# Nanobody edits at a helix-and-strand site on a NIPSNAP domain-containing protein

A tyrosine on one helix of the target, a NIPSNAP domain-containing protein, offers a binder both a ring to lean on and a hydroxyl for hydrogen bonding. Charged residues on nearby helices and strands surround it.

Target sequence: MLTCIIRYDIDPTKRAAFEQYARNWGQCIPRNGADLIGYFSPREGSSTLAYGIYNIDDLAAYERYRASLAADPLGRENYEFAMTEKFIRAEDRTWLARVDQG

Starting nanobody: EVQLVESGGGVVQPGGSLRLSCAASGFTVLLYPLYWYRQAAGIERELIASINIFDYTKYVDSVKGRFTISRDNSENTMYLQMNSLRAEDTGLYYCAKSRTQGSLLLDYSEEDIDVWGQGTLVTVSS

Predicted complex (target, then binder):
């Protein structure tokens, strides 16, 4: 199992738009095959740091998930929403393996 | 070691087609934004095509409709299909890999590139 952590640098004046984007992914991500842990917007400390976090079984499952997501109208609309409204200034992904806690 | 190796360049007549390949090793093309740049003699290298991790693509206006960027994850290879080639398409073509795995939306900068290929020459002449 792999965990993807998406780190966002958001425009702090557009946090409400980012949160709507996150709610839209909350619908799309699970129905297209990924296990959404959650989306997290700024609260204390940084006003621009946000995260989206999900699990997926492996890279083959990730490829199928991306194909399914690209065909999902809400997924495409959400991507275009972010492109138009520009509430995300930067983002990056880190892929992690869960450490077994035995 | 992370490497990108271009191939498929050559000499072609105007109106012809070429398919460039960019074979990757040391990383998984599925996970990164990837780019094609070109450099004509005496001109700075320019971004001509990009593909992000969701397979959204962007093209410079001069190639839009004629060039298609794609990737084959099973072969860990990126492609540039070039149709309706013109003399002004002559140049060195480089593939490049983003340092980061983000970029749903953002315009790309050469500062975001961590690996370049060596280039493959395309010559369009009568």
């Amino acid at each position: 199992m792999l965990t993807c952590i998406i780190r966002y640098d958001i425009d702090p004046t557009k946090r409400a738009a980012f949160e709507q984007y996150a709610r839209n992914w909350g619908q799309c991500i699970p129905r297209n095959g990924a296990d959404l842990i959650g989306y997290f917007s700024p609260r204390e400390g940084s006003s621009t740091l946000a995260y989206g976090i999900y699990n997926i079984d492996d890279l083959a499952a990730y490829e199928r998930y991306r194909a399914s997501l690209a065909a999902d109208p809400l997924g495409r609309e959400n991507y275009e929403f972010a492109m138009t409204e520009k509430f995300i200034r930067a983002e990056d992904r880190t892929w992690l393996a869960r450490v077994d806690q035995g | 070691e992370v490497q990108l190796v271009e191939s498929g360049g050559g000499v072609v007549q105007p109106g012809g087609s070429l398919r460039l390949s960019c074979a990757a090793s040391g990383f998984t093309v599925l996970l990164y934004p990837l780019y094609w740049y070109r450099q004509a003699a005496g001109i700075e290298r320019e971004l001509i095509a990009s593909i992000n991790i969701f397979d959204y693509t962007k093209y410079v206006d001069s190639v839009k409709g004629r060039f298609t960027i794609s990737r084959d994850n099973s072969e860990n290879t990126m492609y540039l299909q070039m149709n309706s080639l013109r003399a002004e398409d002559t140049g060195l073509y480089y593939c490049a890999k983003s340092r980061t795995q983000g970029s749903l939306l953002l315009d790309y900068s050469e500062e975001d590139i961590d690996v370049w290929g060596q280039g493959t020459l395309v010559t369009v002449s009568s």

All structures and binding changes here are computed, and none was confirmed by measurement. Numbering runs sequentially along each chain, without an antibody scheme. Edited residues belong to the binder, and the partners they touch belong to the target. Each mutant is compared with the parent, the best design so far.

## Leu31 to Glu, Gln101 to Asp, Gly102 to His

Problem: In CDR1, Leu31 rests against target Leu59, Tyr62 and Trp95. In CDR3, Gln101 hydrogen-bonds to Asp92 and Trp95 and touches Arg93, while Gly102 skims that strand. What do two acids and a histidine do?

Solution: Computed binding goes down sharply, and no reliable pose emerges. Placing acids against a hydrophobic patch and beside Asp92 is plausibly costly.

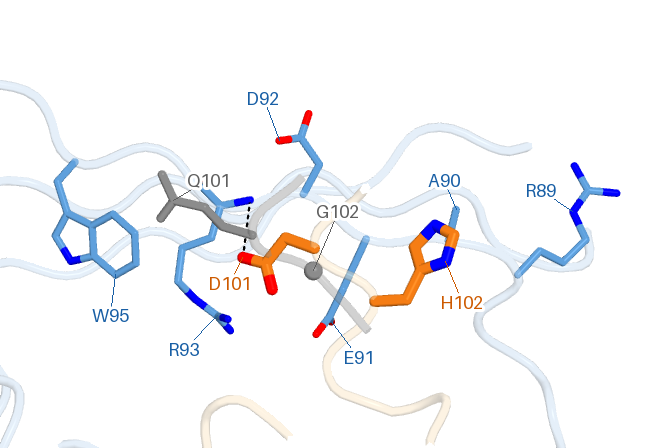
Gln101 to Asp and Gly102 to His, with old side chains gray, new ones orange and target residues, including Asp92 and Trp95, blue. Dashes in these pictures mark polar contacts in a single prediction; the text follows the consensus of the predictions, so the two can differ.

## Thr100 to Ile

Problem: Thr100 in CDR3 lies against target Asp92. How does a similarly branched, nonpolar residue fare?

Solution: The predicted effect is positive, and this mutant becomes the parent. Ile100 still touches Asp92, while binder Gln101 and Leu104 gain contacts with Arg93, and Leu105 with Ile88. The benefit may come from the loop settling differently.

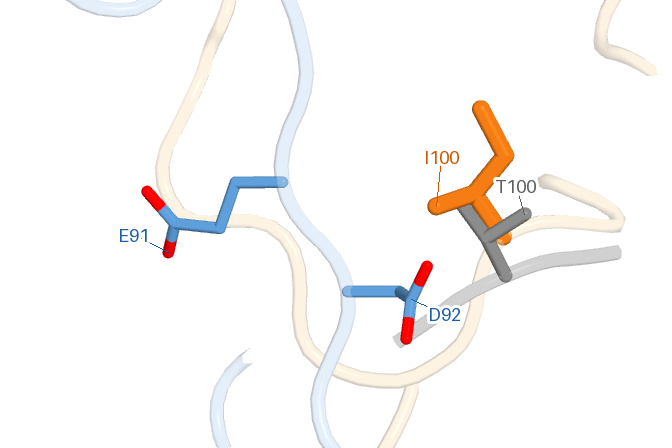
Thr100 to Ile beside target Glu91 and Asp92.

## Tyr56 to Ile, Ser103 to Asp

Problem: Tyr56 in CDR2 leans on the target's helical Arg76 and Tyr79. Ser103 in CDR3 grazes Glu91 and Arg93. What follows from changing both?

Solution: The pair is expected to hurt. Ile56 keeps only Tyr79. Asp103 gains a salt bridge to Arg93 and a backbone hydrogen bond to Glu91, but repulsion from that glutamate and the lost packing may outweigh them.

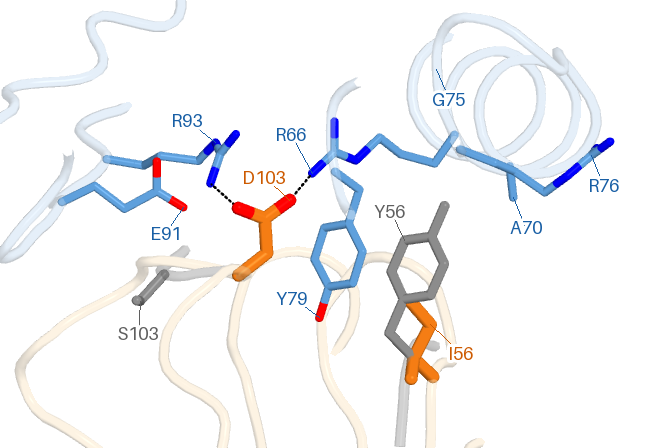
Tyr56 to Ile and Ser103 to Asp near target Arg76, Tyr79, Glu91 and Arg93.

## Leu30 to Arg, Tyr56 to Leu, Leu104 to Thr

Problem: Leu30 in CDR1 contacts target Tyr62, Glu63 and Arg66, and Tyr56 meets Arg76 and Tyr79. Leu104 in CDR3 touches Tyr79, Glu91 and Arg93. How does the triple mutant compare?

Solution: The predicted effect is strongly negative, with no dependable pose to inspect. Altering three packing residues together probably removes too much support.

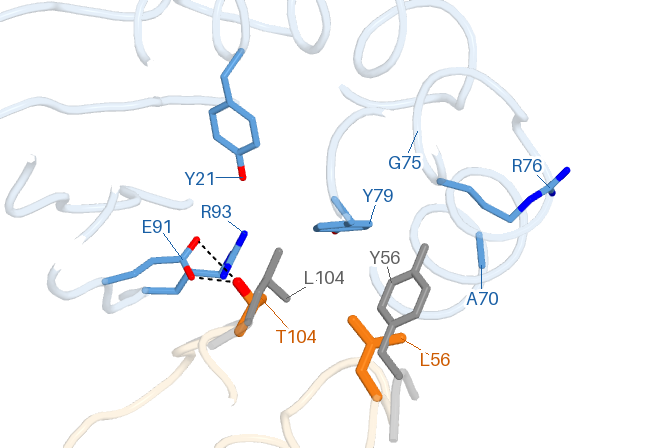
Tyr56 to Leu and Leu104 to Thr near target Arg76, Tyr79 and Glu91.

## Ile53 to Gln, Tyr56 to Val, Gln101 to Arg

Problem: The backbone of Ile53 in CDR2 hydrogen-bonds to target Arg66. Tyr56 covers Arg76 and Tyr79, and Gln101 bonds twice to the Arg93 backbone and touches Trp95. Which way does the prediction move?

Solution: Computed binding goes down. Gln53 bonds to Tyr62 instead, Val56 loses Arg76, and Arg101 retains Trp95 but only one Arg93 bond. Any of these losses could contribute.

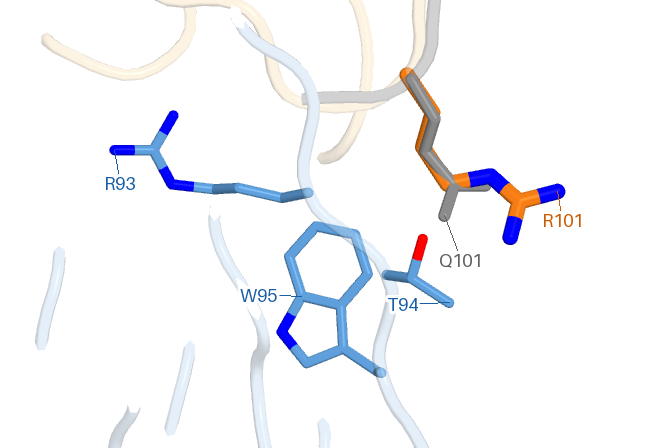
Gln101 to Arg beside target Arg93 and Trp95.

## Tyr56 to Phe, Gly102 to Tyr, Leu104 to Val

Problem: Tyr56 touches target Arg76 and Tyr79. Backbone hydrogen bonds link Gly102 to Arg93, and Leu104 to Tyr79 and Glu91. What happens when these side chains change size?

Solution: Computed binding drops steeply. Phe56 loses Arg76, Tyr102 merely brushes Glu91, and Val104 sits against Tyr79, Ala82 and Ile88. Those backbone bonds disappear, suggesting that CDR3 fits the strand less well.

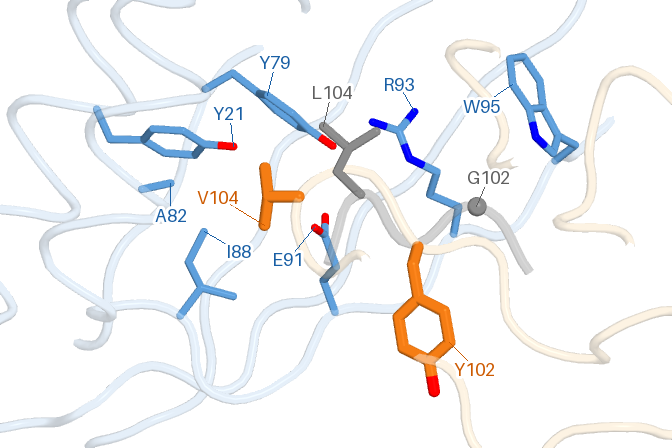
Gly102 to Tyr and Leu104 to Val near target Tyr79, Ile88, Glu91 and Arg93.

## Gln101 to Ile, Leu106 to Trp

Problem: Gln101 holds the target's Arg93 backbone and touches Trp95, while Leu106 in CDR3 hardly reaches Tyr79. What do isoleucine and tryptophan bring?

Solution: Together they are expected to hurt. Trp106 bonds to Tyr79 and touches Met83, but Ile101 only rests against Arg93. The lost strand hydrogen bonds may matter more than the added helix contacts.

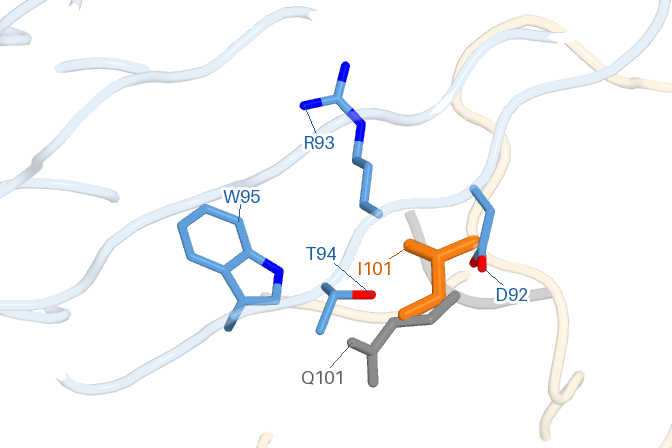
Gln101 to Ile beside target Asp92, Arg93 and Trp95.

## Asn52 to Trp

Problem: Asn52 in CDR2 hydrogen-bonds to target Tyr79. How does a large aromatic residue do here?

Solution: The predicted effect is negative. Trp52 finds no lasting partner, and binder Gln101 and Gly102 lose backbone bonds to Arg93. A small polar side chain seems better matched to this spot.

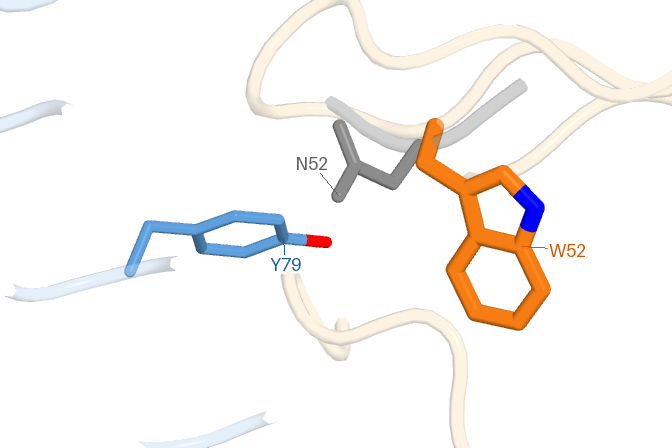
Asn52 to Trp beside target Tyr79.

## Tyr56 to Phe, Gln101 to Phe

Problem: Tyr56 meets target Arg76 and Tyr79, and Gln101 engages Arg93 and Trp95. What is expected of two phenylalanines?

Solution: They are expected to hurt greatly, and the complex cannot be modelled with confidence. Both edits remove polar groups, which may matter, though their shares cannot be separated.

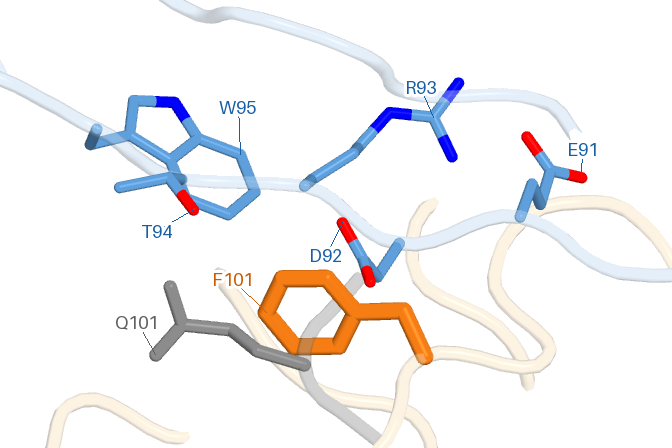
Gln101 to Phe near target Asp92, Arg93 and Trp95.

## Tyr56 to Met

Problem: Tyr56 lies against target Arg76 and Tyr79. What if flexible methionine replaces it as the only edit?

Solution: Computed binding goes far down. Met56 touches Tyr79 and Met83 but leaves Arg76, and several CDR3 contacts vanish. Every replacement with a modelled pose loses Arg76, even phenylalanine, so tyrosine's ring and hydroxyl may both contribute.

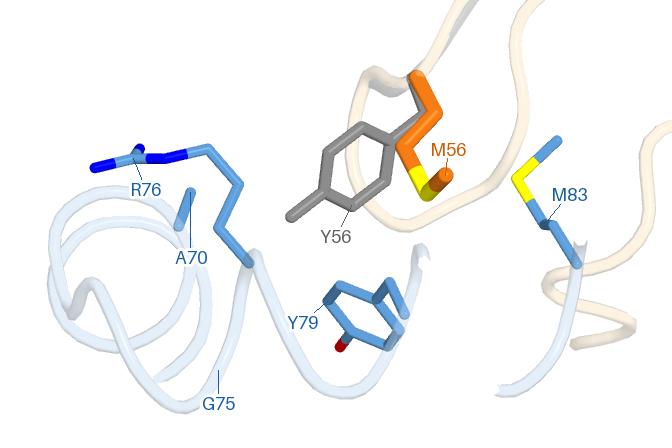
Tyr56 to Met among target Arg76, Tyr79 and Met83.

## Leu31 to Ile, Ser103 to Lys

Problem: Leu31 nestles against target Tyr62 and Trp95, while Ser103 lightly touches Glu91 and Arg93. What do new branching and a positive charge do?

Solution: The predicted effect is large and negative. Ile31 loses Tyr62, Lys103 remains marginal, and neighbouring binder Leu104 loses contacts with Tyr79, Glu91 and Arg93. Either a poorer aromatic fit or a disturbed CDR3 could be responsible.

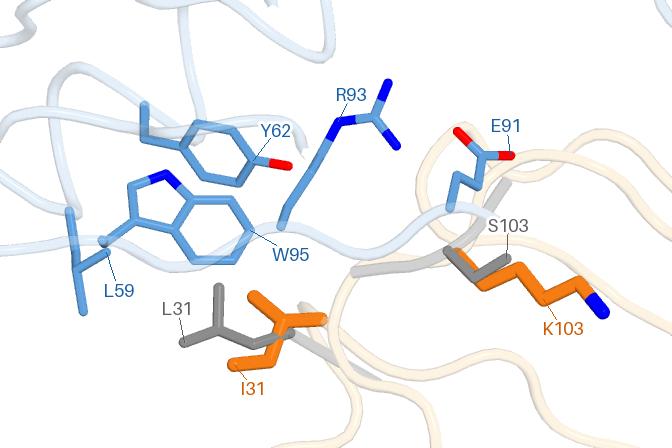
Leu31 to Ile and Ser103 to Lys near target Tyr62, Trp95, Glu91 and Arg93.

## Phe54 to Ser, Gly102 to Ser

Problem: Phe54 in CDR2 covers target Arg66 and Leu69, and the Gly102 backbone bonds to Arg93. How do two serines compare?

Solution: Computed binding goes up, and both edits carry forward. Ser54 hydrogen-bonds to Arg66, and Ser102 to Glu91. Small hydroxyl groups plausibly suit these charged partners, although neither edit is tested alone.

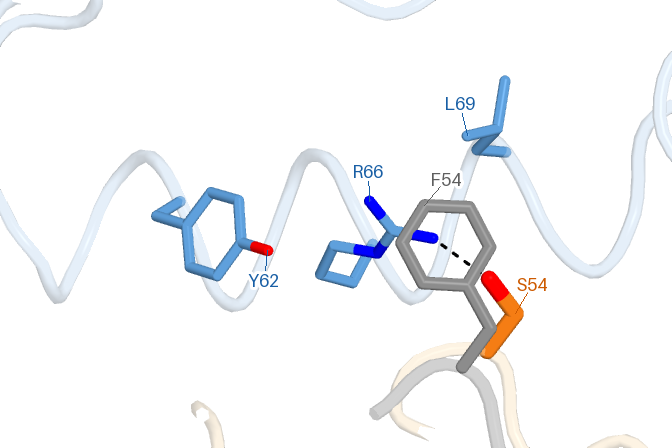
Phe54 to Ser beside target Tyr62, Arg66 and Leu69.

## Lys58 to Asp, Ile100 to Thr, Tyr108 to Pro

Problem: Lys58 in CDR2 and Tyr108 in CDR3 have no persistent target contact, while Ile100 touches Asp92. What happens when threonine returns alongside the other two edits?

Solution: The combination is expected to help and becomes the parent. Thr100 keeps Asp92, and Asp58 and Pro108 find no steady partners, so direct contacts do not explain the gain. Binder Asn52 and Ile53 regain bonds to Tyr79 and Arg66 respectively, perhaps through altered loop shape.

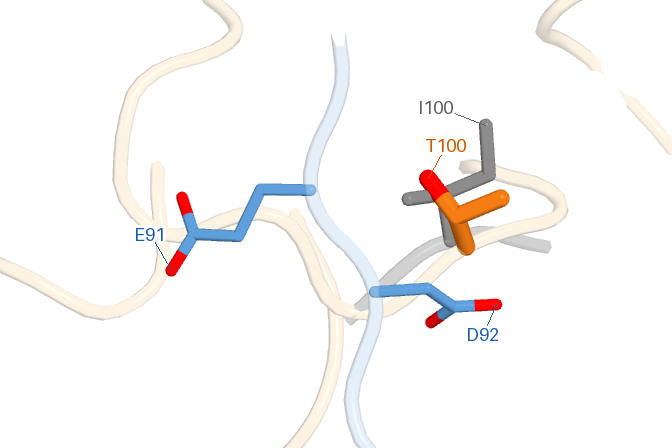
Ile100 to Thr beside target Glu91 and Asp92.

## Leu30 to Ile, Ser54 to Tyr

Problem: Leu30 touches target Tyr62 and Glu63, while Ser54 bonds to Arg66 and meets Tyr79. What follows from isoleucine at one site and a ring at the other?

Solution: Computed binding goes down. Ile30 keeps its partners, and Tyr54 reaches Trp25, Arg66, Leu69, Tyr79 and Arg93. However, the hydrogen bond from position 54 to Arg66 goes, and binder framework Asn73 loses Glu63, which may offset the wider packing.

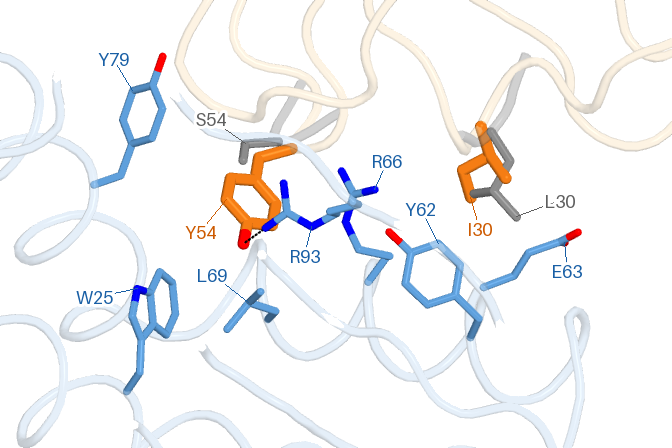
Leu30 to Ile and Ser54 to Tyr among target Tyr62, Glu63, Arg66 and Tyr79.

## Ser109 to Thr

Problem: Ser109 in CDR3 makes no stable target contact. Does an extra methyl group matter?

Solution: Computed binding is essentially unchanged, and the parent stays. Thr109 also lacks a steady partner, which probably explains the indifference.

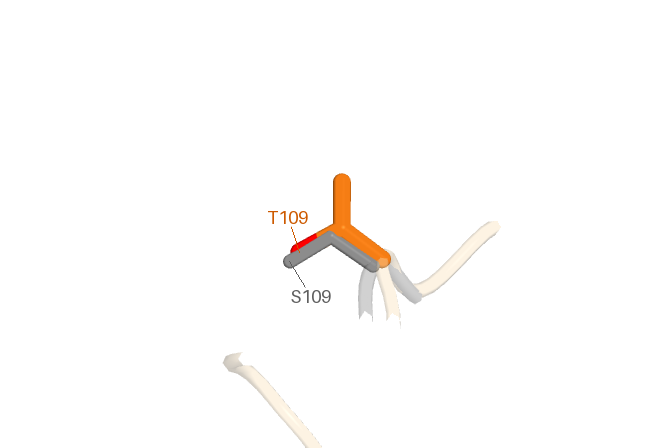
Ser109 to Thr, with no target residue close enough to draw.

## Leu31 to Val, Asn52 to Phe

Problem: Leu31 contacts target Tyr62 and Trp95, and Asn52 bonds to Tyr79. What if the first shrinks and the second grows?

Solution: The predicted effect is strongly negative. Val31 keeps both partners, but Phe52 has none, and binder Ser54 loses its Arg66 bond. As with tryptophan at 52, losing the Tyr79 bond is a likely contributor.

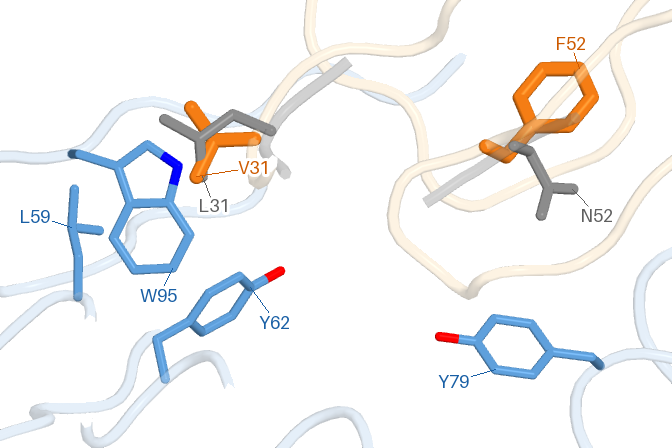
Leu31 to Val and Asn52 to Phe near target Tyr62, Tyr79 and Trp95.

## Leu30 to Arg, Leu104 to Trp

Problem: Leu30 rests on target Tyr62 and Glu63, and Leu104 now sits among Tyr79, Ala82, Met83 and Ile88. How do larger residues fare?

Solution: They are expected to hurt badly, and no trustworthy pose results. Arginine may be repelled by target Arg66, and tryptophan may crowd the hydrophobic patch.

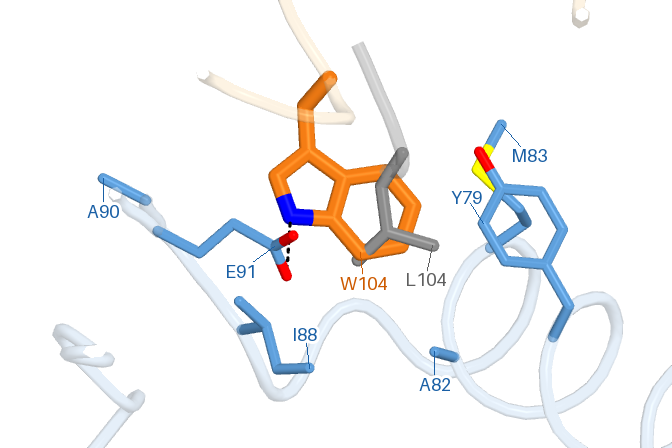
Leu104 to Trp among target Tyr79, Ala82, Met83 and Ile88.

## The resulting design

The best design carries Phe54 to Ser, Lys58 to Asp, Gly102 to Ser and Tyr108 to Pro, with Thr100 restored. Its predicted binding is far better than the start's, and its interface is modelled with confidence.

Final sequence: EVQLVESGGGVVQPGGSLRLSCAASGFTVLLYPLYWYRQAAGIERELIASINISDYTDYVDSVKGRFTISRDNSENTMYLQMNSLRAEDTGLYYCAKSRTQSSLLLDPSEEDIDVWGQGTLVTVSS

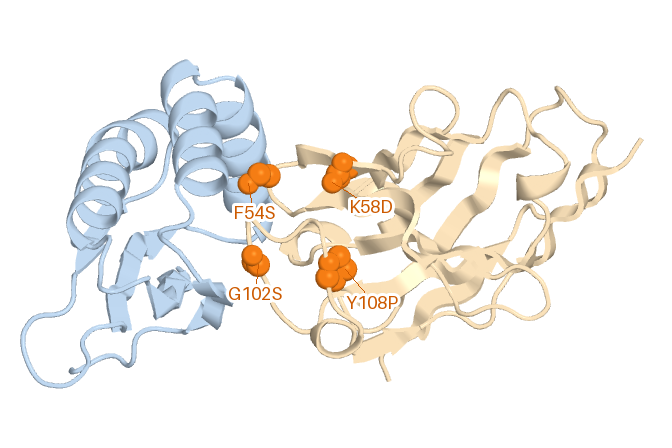
The final complex, with the target pale blue, the binder pale orange and side chains that differ from the start as orange spheres.

## What this target wants

The predictions favor leucines at binder positions 30 and 31, against target Tyr62 and its neighbours, and at 104, against Tyr79, Ala82, Met83 and Ile88. Around target Tyr79 and Arg66, they favor tyrosine at 56 and small hydrogen-bonding residues at 52 and 54. Along the target strand from Glu91 to Trp95, they favor binder Gln101 and a CDR3 backbone placed to hydrogen-bond. Position 100 accommodates threonine or isoleucine.

The clearest predicted penalties, from single edits, are for tryptophan at 52 and methionine at 56. Combined edits also argue against charges at 30 or 31, replacing Gln101 and resizing Leu104. Added contacts deserve caution when they come at the cost of existing hydrogen bonds.